User: How can a small helical binder grip a surface that mixes oily side chains with charges of both signs? The target is a Fructilactobacillus monooxygenase.

Target: MIRKISVTFGSEAILKQIMKKYPERHMALFAAANNAHGMQLVDYSGEDSVFTSPVVYEVNAHAGNDDWEHYISYIEISPSKDQRQILDAQVSNFMSNPDTPTGMTGVYYLTAEGNSDSRILLTLWKQQYDCMKWEKSEQHDFVSYQTFKNDFSANYHEIGYQRVQPKA

Starting binder: SEEDMLQFGKDEVLKDLKKIGLDDEELKKLLEKVETMEEALEFMKDLLEILEKEAPKASGEKKKAIRDFIDFVDKYISLLQFMIANQ

Structure prediction before any mutation:
Amino acid sequence: MIRKISVTFGSEAILKQIMKKYPERHMALFAAANNAHGMQLVDYSGEDSVFTSPVVYEVNAHAGNDDWEHYISYIEISPSKDQRQILDAQVSNFMSNPDTPTGMTGVYYLTAEGNSDSRILLTLWKQQYDCMKWEKSEQHDFVSYQTFKNDFSANYHEIGYQRVQPKA
Amino acid sequence: SEEDMLQFGKDEVLKDLKKIGLDDEELKKLLEKVETMEEALEFMKDLLEILEKEAPKASGEKKKAIRDFIDFVDKYISLLQFMIANQ
């Protein structure tokens, strides 16, 4: 069971060098899909990070048969205490539901290390298009911006990433 | 498929245009003429400029709807750019 996910950011060239340095690790290189120039390297080995300046996520829950080869999406929320209890319950119901969104291959519910108030829903997809259809569906409402819009203390961010093809 | 993705984008754009009251006949005609990813990309970039000009003029529920629409258009532009680059 994966207990940690680590992420680092940098240029494509530097991140590729890090990947080559640690061939025993399960790492994937991604490019941001939202009007972005940013790259990230994800280590999903489930072990302590080898990165110099990582963002480390603790895995609270995981479901699915992960496919890291295509598209991933981060929904990061810093909910109020009351909203957090509601969010935790709704995520649990979502992840236990056998009717998964079309094209979703995996889902992780995370907390950022050093920020116990944060919650991240990381979703893995066959393609970005499937994720965009989910974002327009009622199945997505429980984590939408509209759901958290009235909580002054809540920060809401959503960022998608495309897998950088290793063959190219 | 490319056809399904293009139709999805057209359908969602039309819905959001109606929601914010910008579904004029000229814009709808331009949207209907989109047949390729490259044409869709050009349309969506032009649409994004319109929406960015409209967002500061709006308030309340309409402003939130415009912000959500901008977010969708940004993501769709990124998808189109990715697919064009990987043809």

Reply: It must cover the oily parts without stranding charges away from water. Here the binder's first and fourth helices face the target's Tyr129, Met132 and their polar neighbors. All structures and binding effects discussed are computed, not measured. Mutated residues are always the binder's, and their contact partners the target's.

User: Glu12 touches Lys136, Phe72 rests on Met132 and Lys136, and Ser78 hydrogen-bonds to the Ala33 backbone. Does Glu12Phe with Phe72Gln and Ser78Gly improve on the start?

Reply: No, predicted binding declines sharply, and no reliable bound arrangement emerges. Losing the ring over Met132 may contribute, as may placing flexible glycine in a helix.

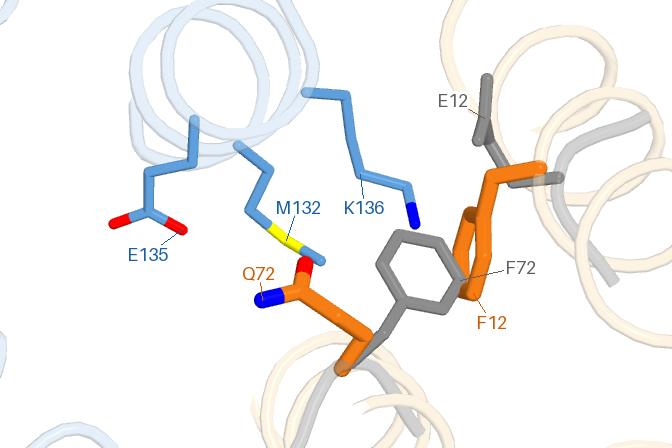
Phe72Gln and Glu12Phe near Met132, Glu135 and Lys136, with old side chains gray, new ones orange and target residues blue. Dashes in these pictures mark polar contacts in a single prediction; only those that persist from model to model count as bonds in the text.

User: Met5 lies against Tyr129, and Phe82 against Gln162. Should I expect Met5Ile with Phe82Tyr to change binding?

Reply: Yes, for the better in the prediction, so this becomes the running best. Both keep their partners, while binder Lys64 leaves the like-charged Lys149 and hydrogen-bonds to Asn150. That shift may help, but neither mutation can be credited alone.

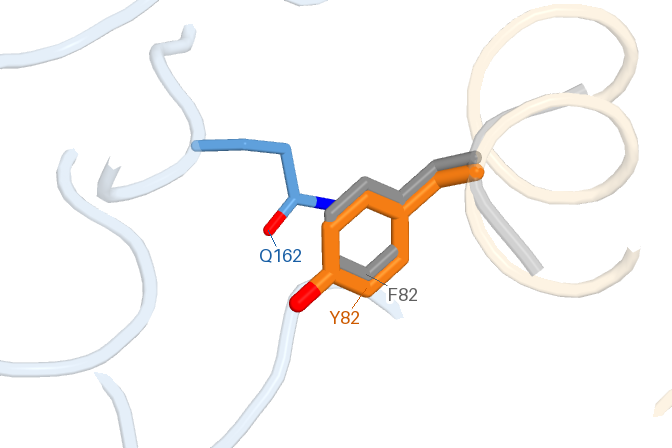
Phe82Tyr beside the target's Gln162.

User: What happens with Phe72Tyr and Ser78Thr, at the residues covering Met132 and bonding to Ala33?

Reply: Predicted binding gets much weaker. Both retain their contacts, but binder Phe8 loses Met132 and Lys64 loses its hydrogen bond. The added hydroxyl or methyl may disturb a close fit.

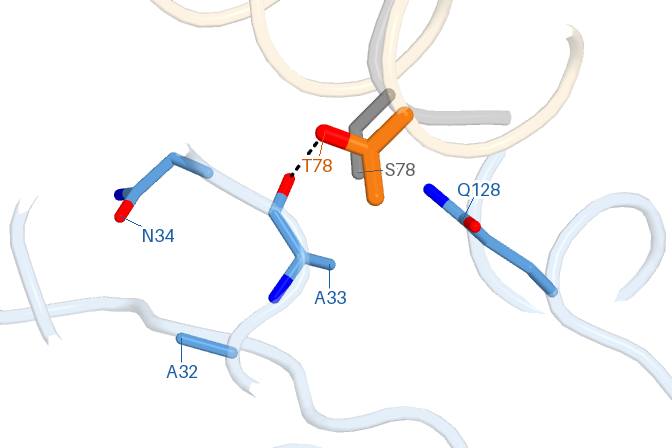
Ser78Thr near the target's Ala33, Asn34 and Gln128.

User: Glu12 and Asp16 form salt bridges with Lys136, which Phe72 also touches. Does binding drop with Glu12Asp, Asp16Gly and Phe72Arg?

Reply: Yes, modelled binding drops. Asp12 keeps its bridge, Gly16 loses contact, and binder Ser78 loses its hydrogen bond. Arg72 pairs with Glu135 but brings positive charge beside Lys136, probably offsetting that gain.

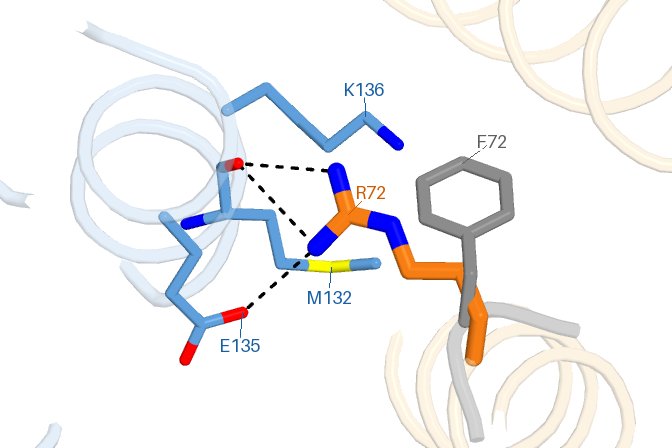
Phe72Arg among the target's Met132, Glu135 and Lys136.

User: Leu79 nestles against Gln128, Tyr129 and Met132. Explain what Leu79Glu does alongside Asp16Ser and Tyr82Trp, whose original residues meet Lys136 and Gln162.

Reply: They greatly impair predicted binding. Ser16 loses the salt bridge, while Trp82 still touches Gln162. Glu79 hydrogen-bonds to Gln162 but abandons Tyr129 and Met132, plausibly because a carboxylate suits that oily patch poorly.

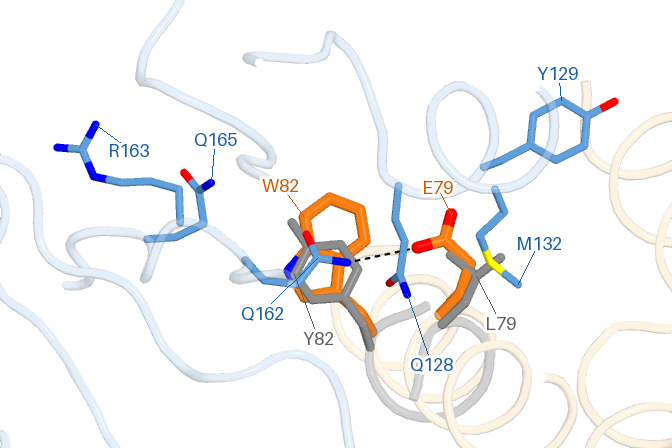
Leu79Glu and Tyr82Trp near Gln128, Tyr129, Met132 and Gln162.

User: Asp74 touches Asn35, Tyr76 touches Met132, and Tyr82 touches Gln162. Do Asp74Phe, Tyr76Val and Tyr82Asn improve on the running best?

Reply: No, computed binding declines. Phe74 reaches Asn34 as well as Asn35, but Val76 and Asn82 only graze their partners, suggesting that they are too short.

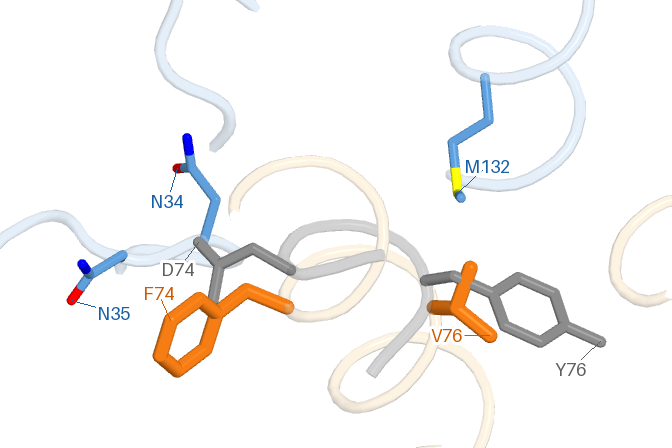
Asp74Phe and Tyr76Val with the target's Asn34, Asn35 and Met132.

User: Phe72 and Tyr76 both lean on Met132. Should Phe72Leu with Tyr76Leu leave binding intact or change it?

Reply: Change it, for the worse in the model. Leu76 still meets Met132, but Leu72 hardly reaches it or Lys136. Position 72 seems to need a ring's breadth as well as its oiliness.

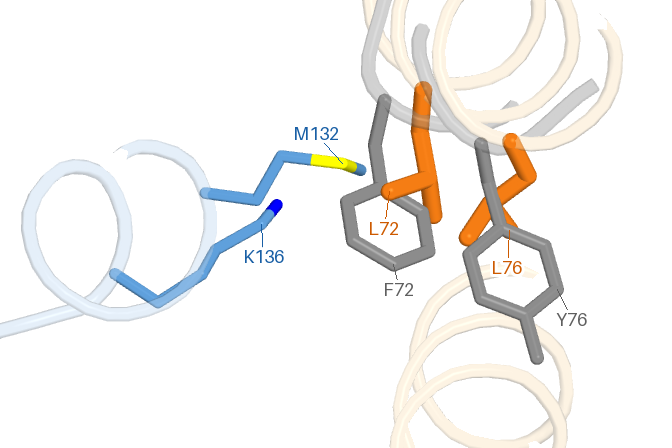
Phe72Leu and Tyr76Leu beside the target's Met132 and Lys136.

User: Lys75 bridges Glu135 and Glu158, touches Met132 and makes a backbone hydrogen bond with Gln128. Leu79 sits one turn along, against Tyr129. What happens with Lys75Pro and Leu79Lys?

Reply: Predicted binding gets far weaker, with no dependable placement of the binder. Proline removes the bridging charge and probably distorts the helix, while lysine would put a charge on the oily patch.

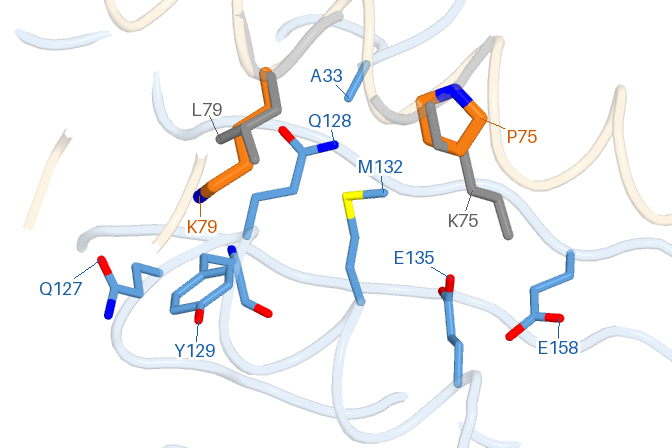
Lys75Pro and Leu79Lys, overlaid on the earlier design's pose, near Gln128, Tyr129, Met132, Glu135 and Glu158.

User: Phe72 and Leu79 flank Met132, and Tyr82 meets Gln162. Judge the variant with Phe72Leu, Leu79Met and Tyr82Trp: does binding drop?

Reply: Yes, predicted binding drops steeply. Met79 and Trp82 keep their partners, but Leu72 again makes scant contact. Binder Phe8 loses Met132 and Lys75 loses its bond with Gln128, hinting that the new shapes unsettle their neighbors.

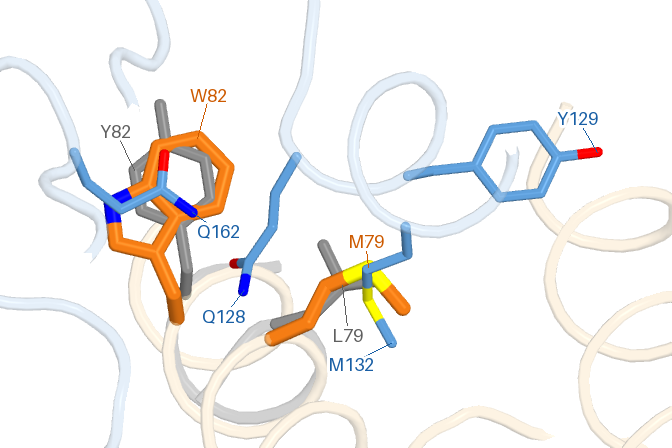
Leu79Met and Tyr82Trp near Gln128, Tyr129, Met132 and Gln162.

User: Ile5 rests on Tyr129 and Asp74 on Asn35. Explain what Ile5Asp with Asp74Lys does.

Reply: It severely impairs modelled binding. Lys74 finds no lasting partner, and binder Lys75 slips off Met132. Asp5 still touches Tyr129, but covering a carboxylate with an aromatic ring is probably costly.

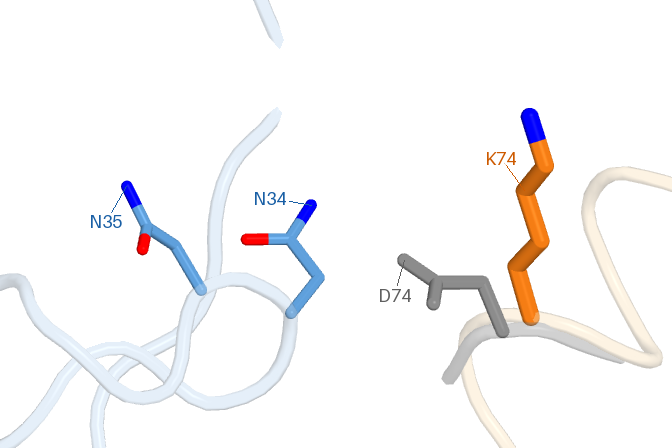
Asp74Lys near the target's Asn34 and Asn35.

User: Asp4 brushes Tyr129, Ile5 lies against it, and Lys75 bridges Glu135 and Glu158. Do Asp4Ile, Ile5Met and Lys75Phe improve on the running best?

Reply: No, predicted binding declines sharply, leaving no trustworthy pose. The starting design accommodates Met5, so suspicion falls on the others, especially Phe75, which cannot pair with either glutamate.

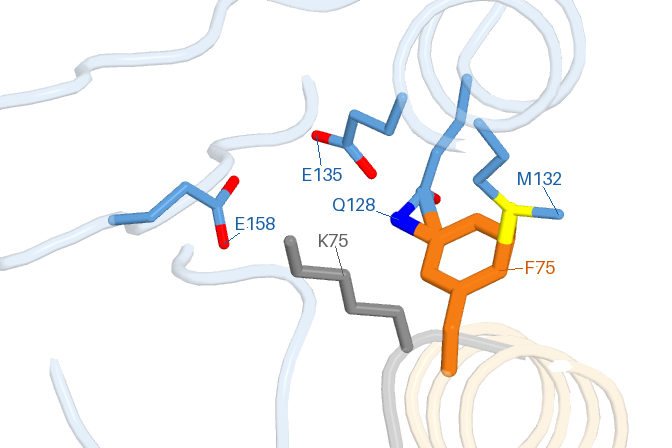
Lys75Phe among the target's Gln128, Met132, Glu135 and Glu158.

User: Ile5 contacts Tyr129, and Ser78 bonds to the Ala33 backbone. Should I expect Ile5Phe with Ser78Leu to change binding?

Reply: Yes, much for the worse in the prediction. Phe5 stays on Tyr129, while Leu78 touches Ala33 and Asn34 without the hydrogen bond. Binder Lys75 loses Gln128 and Glu158, and Leu79 loses Met132, as though extra bulk shifts the helix.

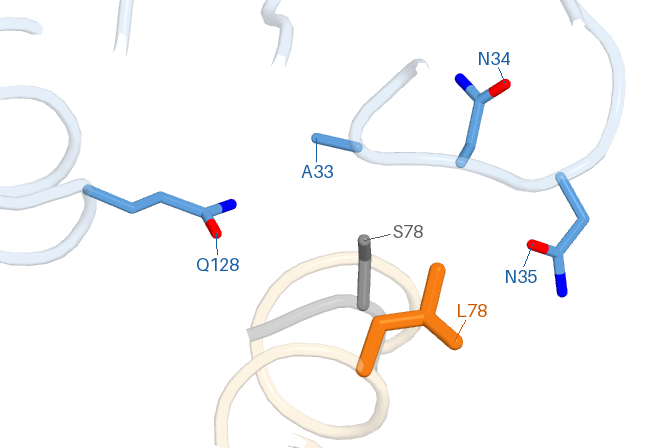
Ser78Leu near the target's Ala33, Asn34, Asn35 and Gln128.

User: Glu12 pairs with Lys136, Asp74 touches Asn35, and Tyr82 touches Gln162. What happens with Glu12Tyr, Asp74Glu and Tyr82His?

Reply: Predicted binding is roughly unchanged, so the running best stays. Tyr12 touches Lys136 without a salt bridge, Glu74 merely skims Ala33, and His82 keeps Gln162. These positions appear tolerant, though opposing effects could cancel.

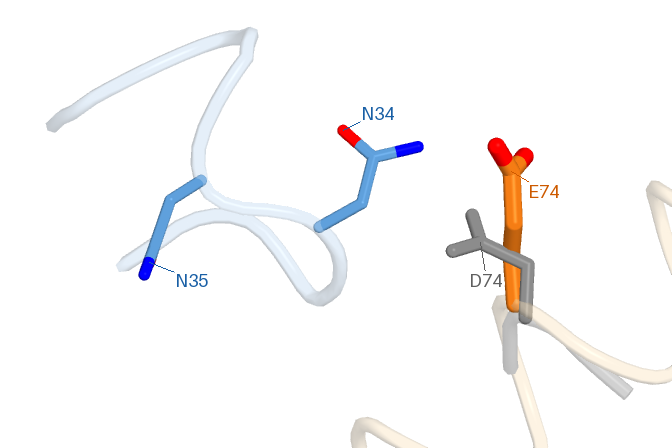
Asp74Glu near the target's Asn34 and Asn35.

User: Lys64 hydrogen-bonds to Asn150, while Arg67 and the third helix's Lys53 have no lasting partners. Does binding drop with Lys53Ala, Lys64Ile and Arg67Glu?

Reply: No, predicted binding climbs, and this becomes the running best. Ile64 settles against Tyr145, while Ala53 and Glu67 make no regular contact. The nonpolar contact may help, as may having less positive charge near the target's Lys149.

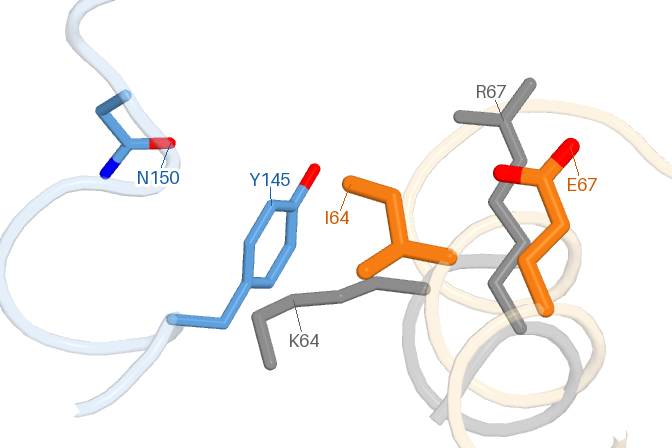
Lys64Ile and Arg67Glu near the target's Tyr145 and Asn150.

User: Neither Asp71 nor Met83 holds a steady contact. Explain what Asp71Met with Met83Leu does.

Reply: It enhances computed binding and is carried forward. Met71 lies across Tyr145 and Glu158, while Leu83 stays clear of the target. Binder Glu67 now reaches Tyr145, and Lys75 nestles against both glutamates. Methionine probably fills a gap while removing an acid that starts out close to Glu158, though its effect is not isolated.

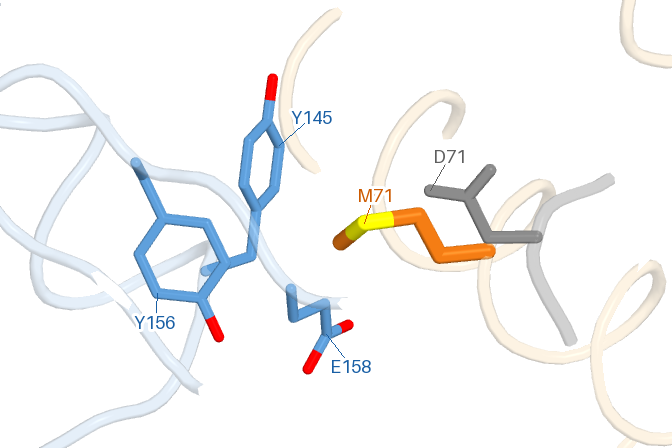
Asp71Met among the target's Tyr145, Tyr156 and Glu158.

User: Which design is best overall, and what does this target want?

Reply: That last variant, carrying Met5Ile, Lys53Ala, Lys64Ile, Arg67Glu, Asp71Met, Phe82Tyr and Met83Leu. It is predicted to bind far better than the start, with a confidently modelled interface.

Final binder: SEEDILQFGKDEVLKDLKKIGLDDEELKKLLEKVETMEEALEFMKDLLEILEAEAPKASGEKKIAIEDFIMFVDKYISLLQYLIANQ

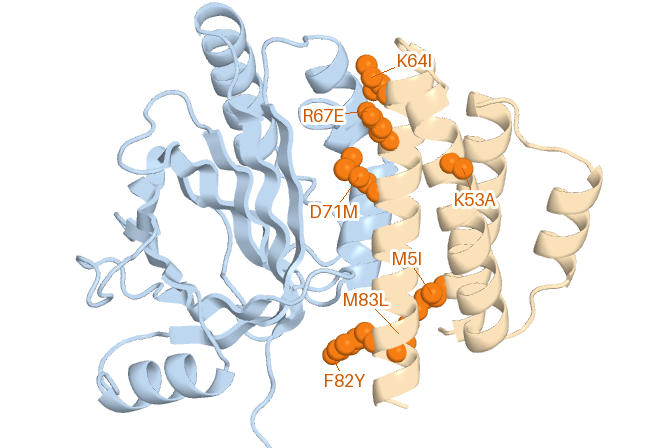
The final complex, with the target pale blue, the binder pale orange and side chains that differ from the start as orange spheres.

The predictions favor a nonpolar and aromatic cover for the target's Tyr129 and Met132, supplied by binder Ile5, Phe8, Phe72, Tyr76 and Leu79. They favor extending it to the target's Tyr145 with Ile64 and Met71, where binder Glu67 adds a hydrogen bond.

Around that cover, they favor Lys75 between the target's Glu135 and Glu158, Asp16 opposite Lys136, small Ser78 bonding to the Ala33 and Asn34 backbone, and a ring at 82 against Gln162. Binder positions 12 and 74 look more flexible.

Since mutations come in groups, the warnings are inferences: avoid charge at binder positions 5 and 79, extra bulk at 78, and replacing Phe72 or Lys75. Even conservative swaps at 72, 78 and 79 appear only in variants with weaker predicted binding.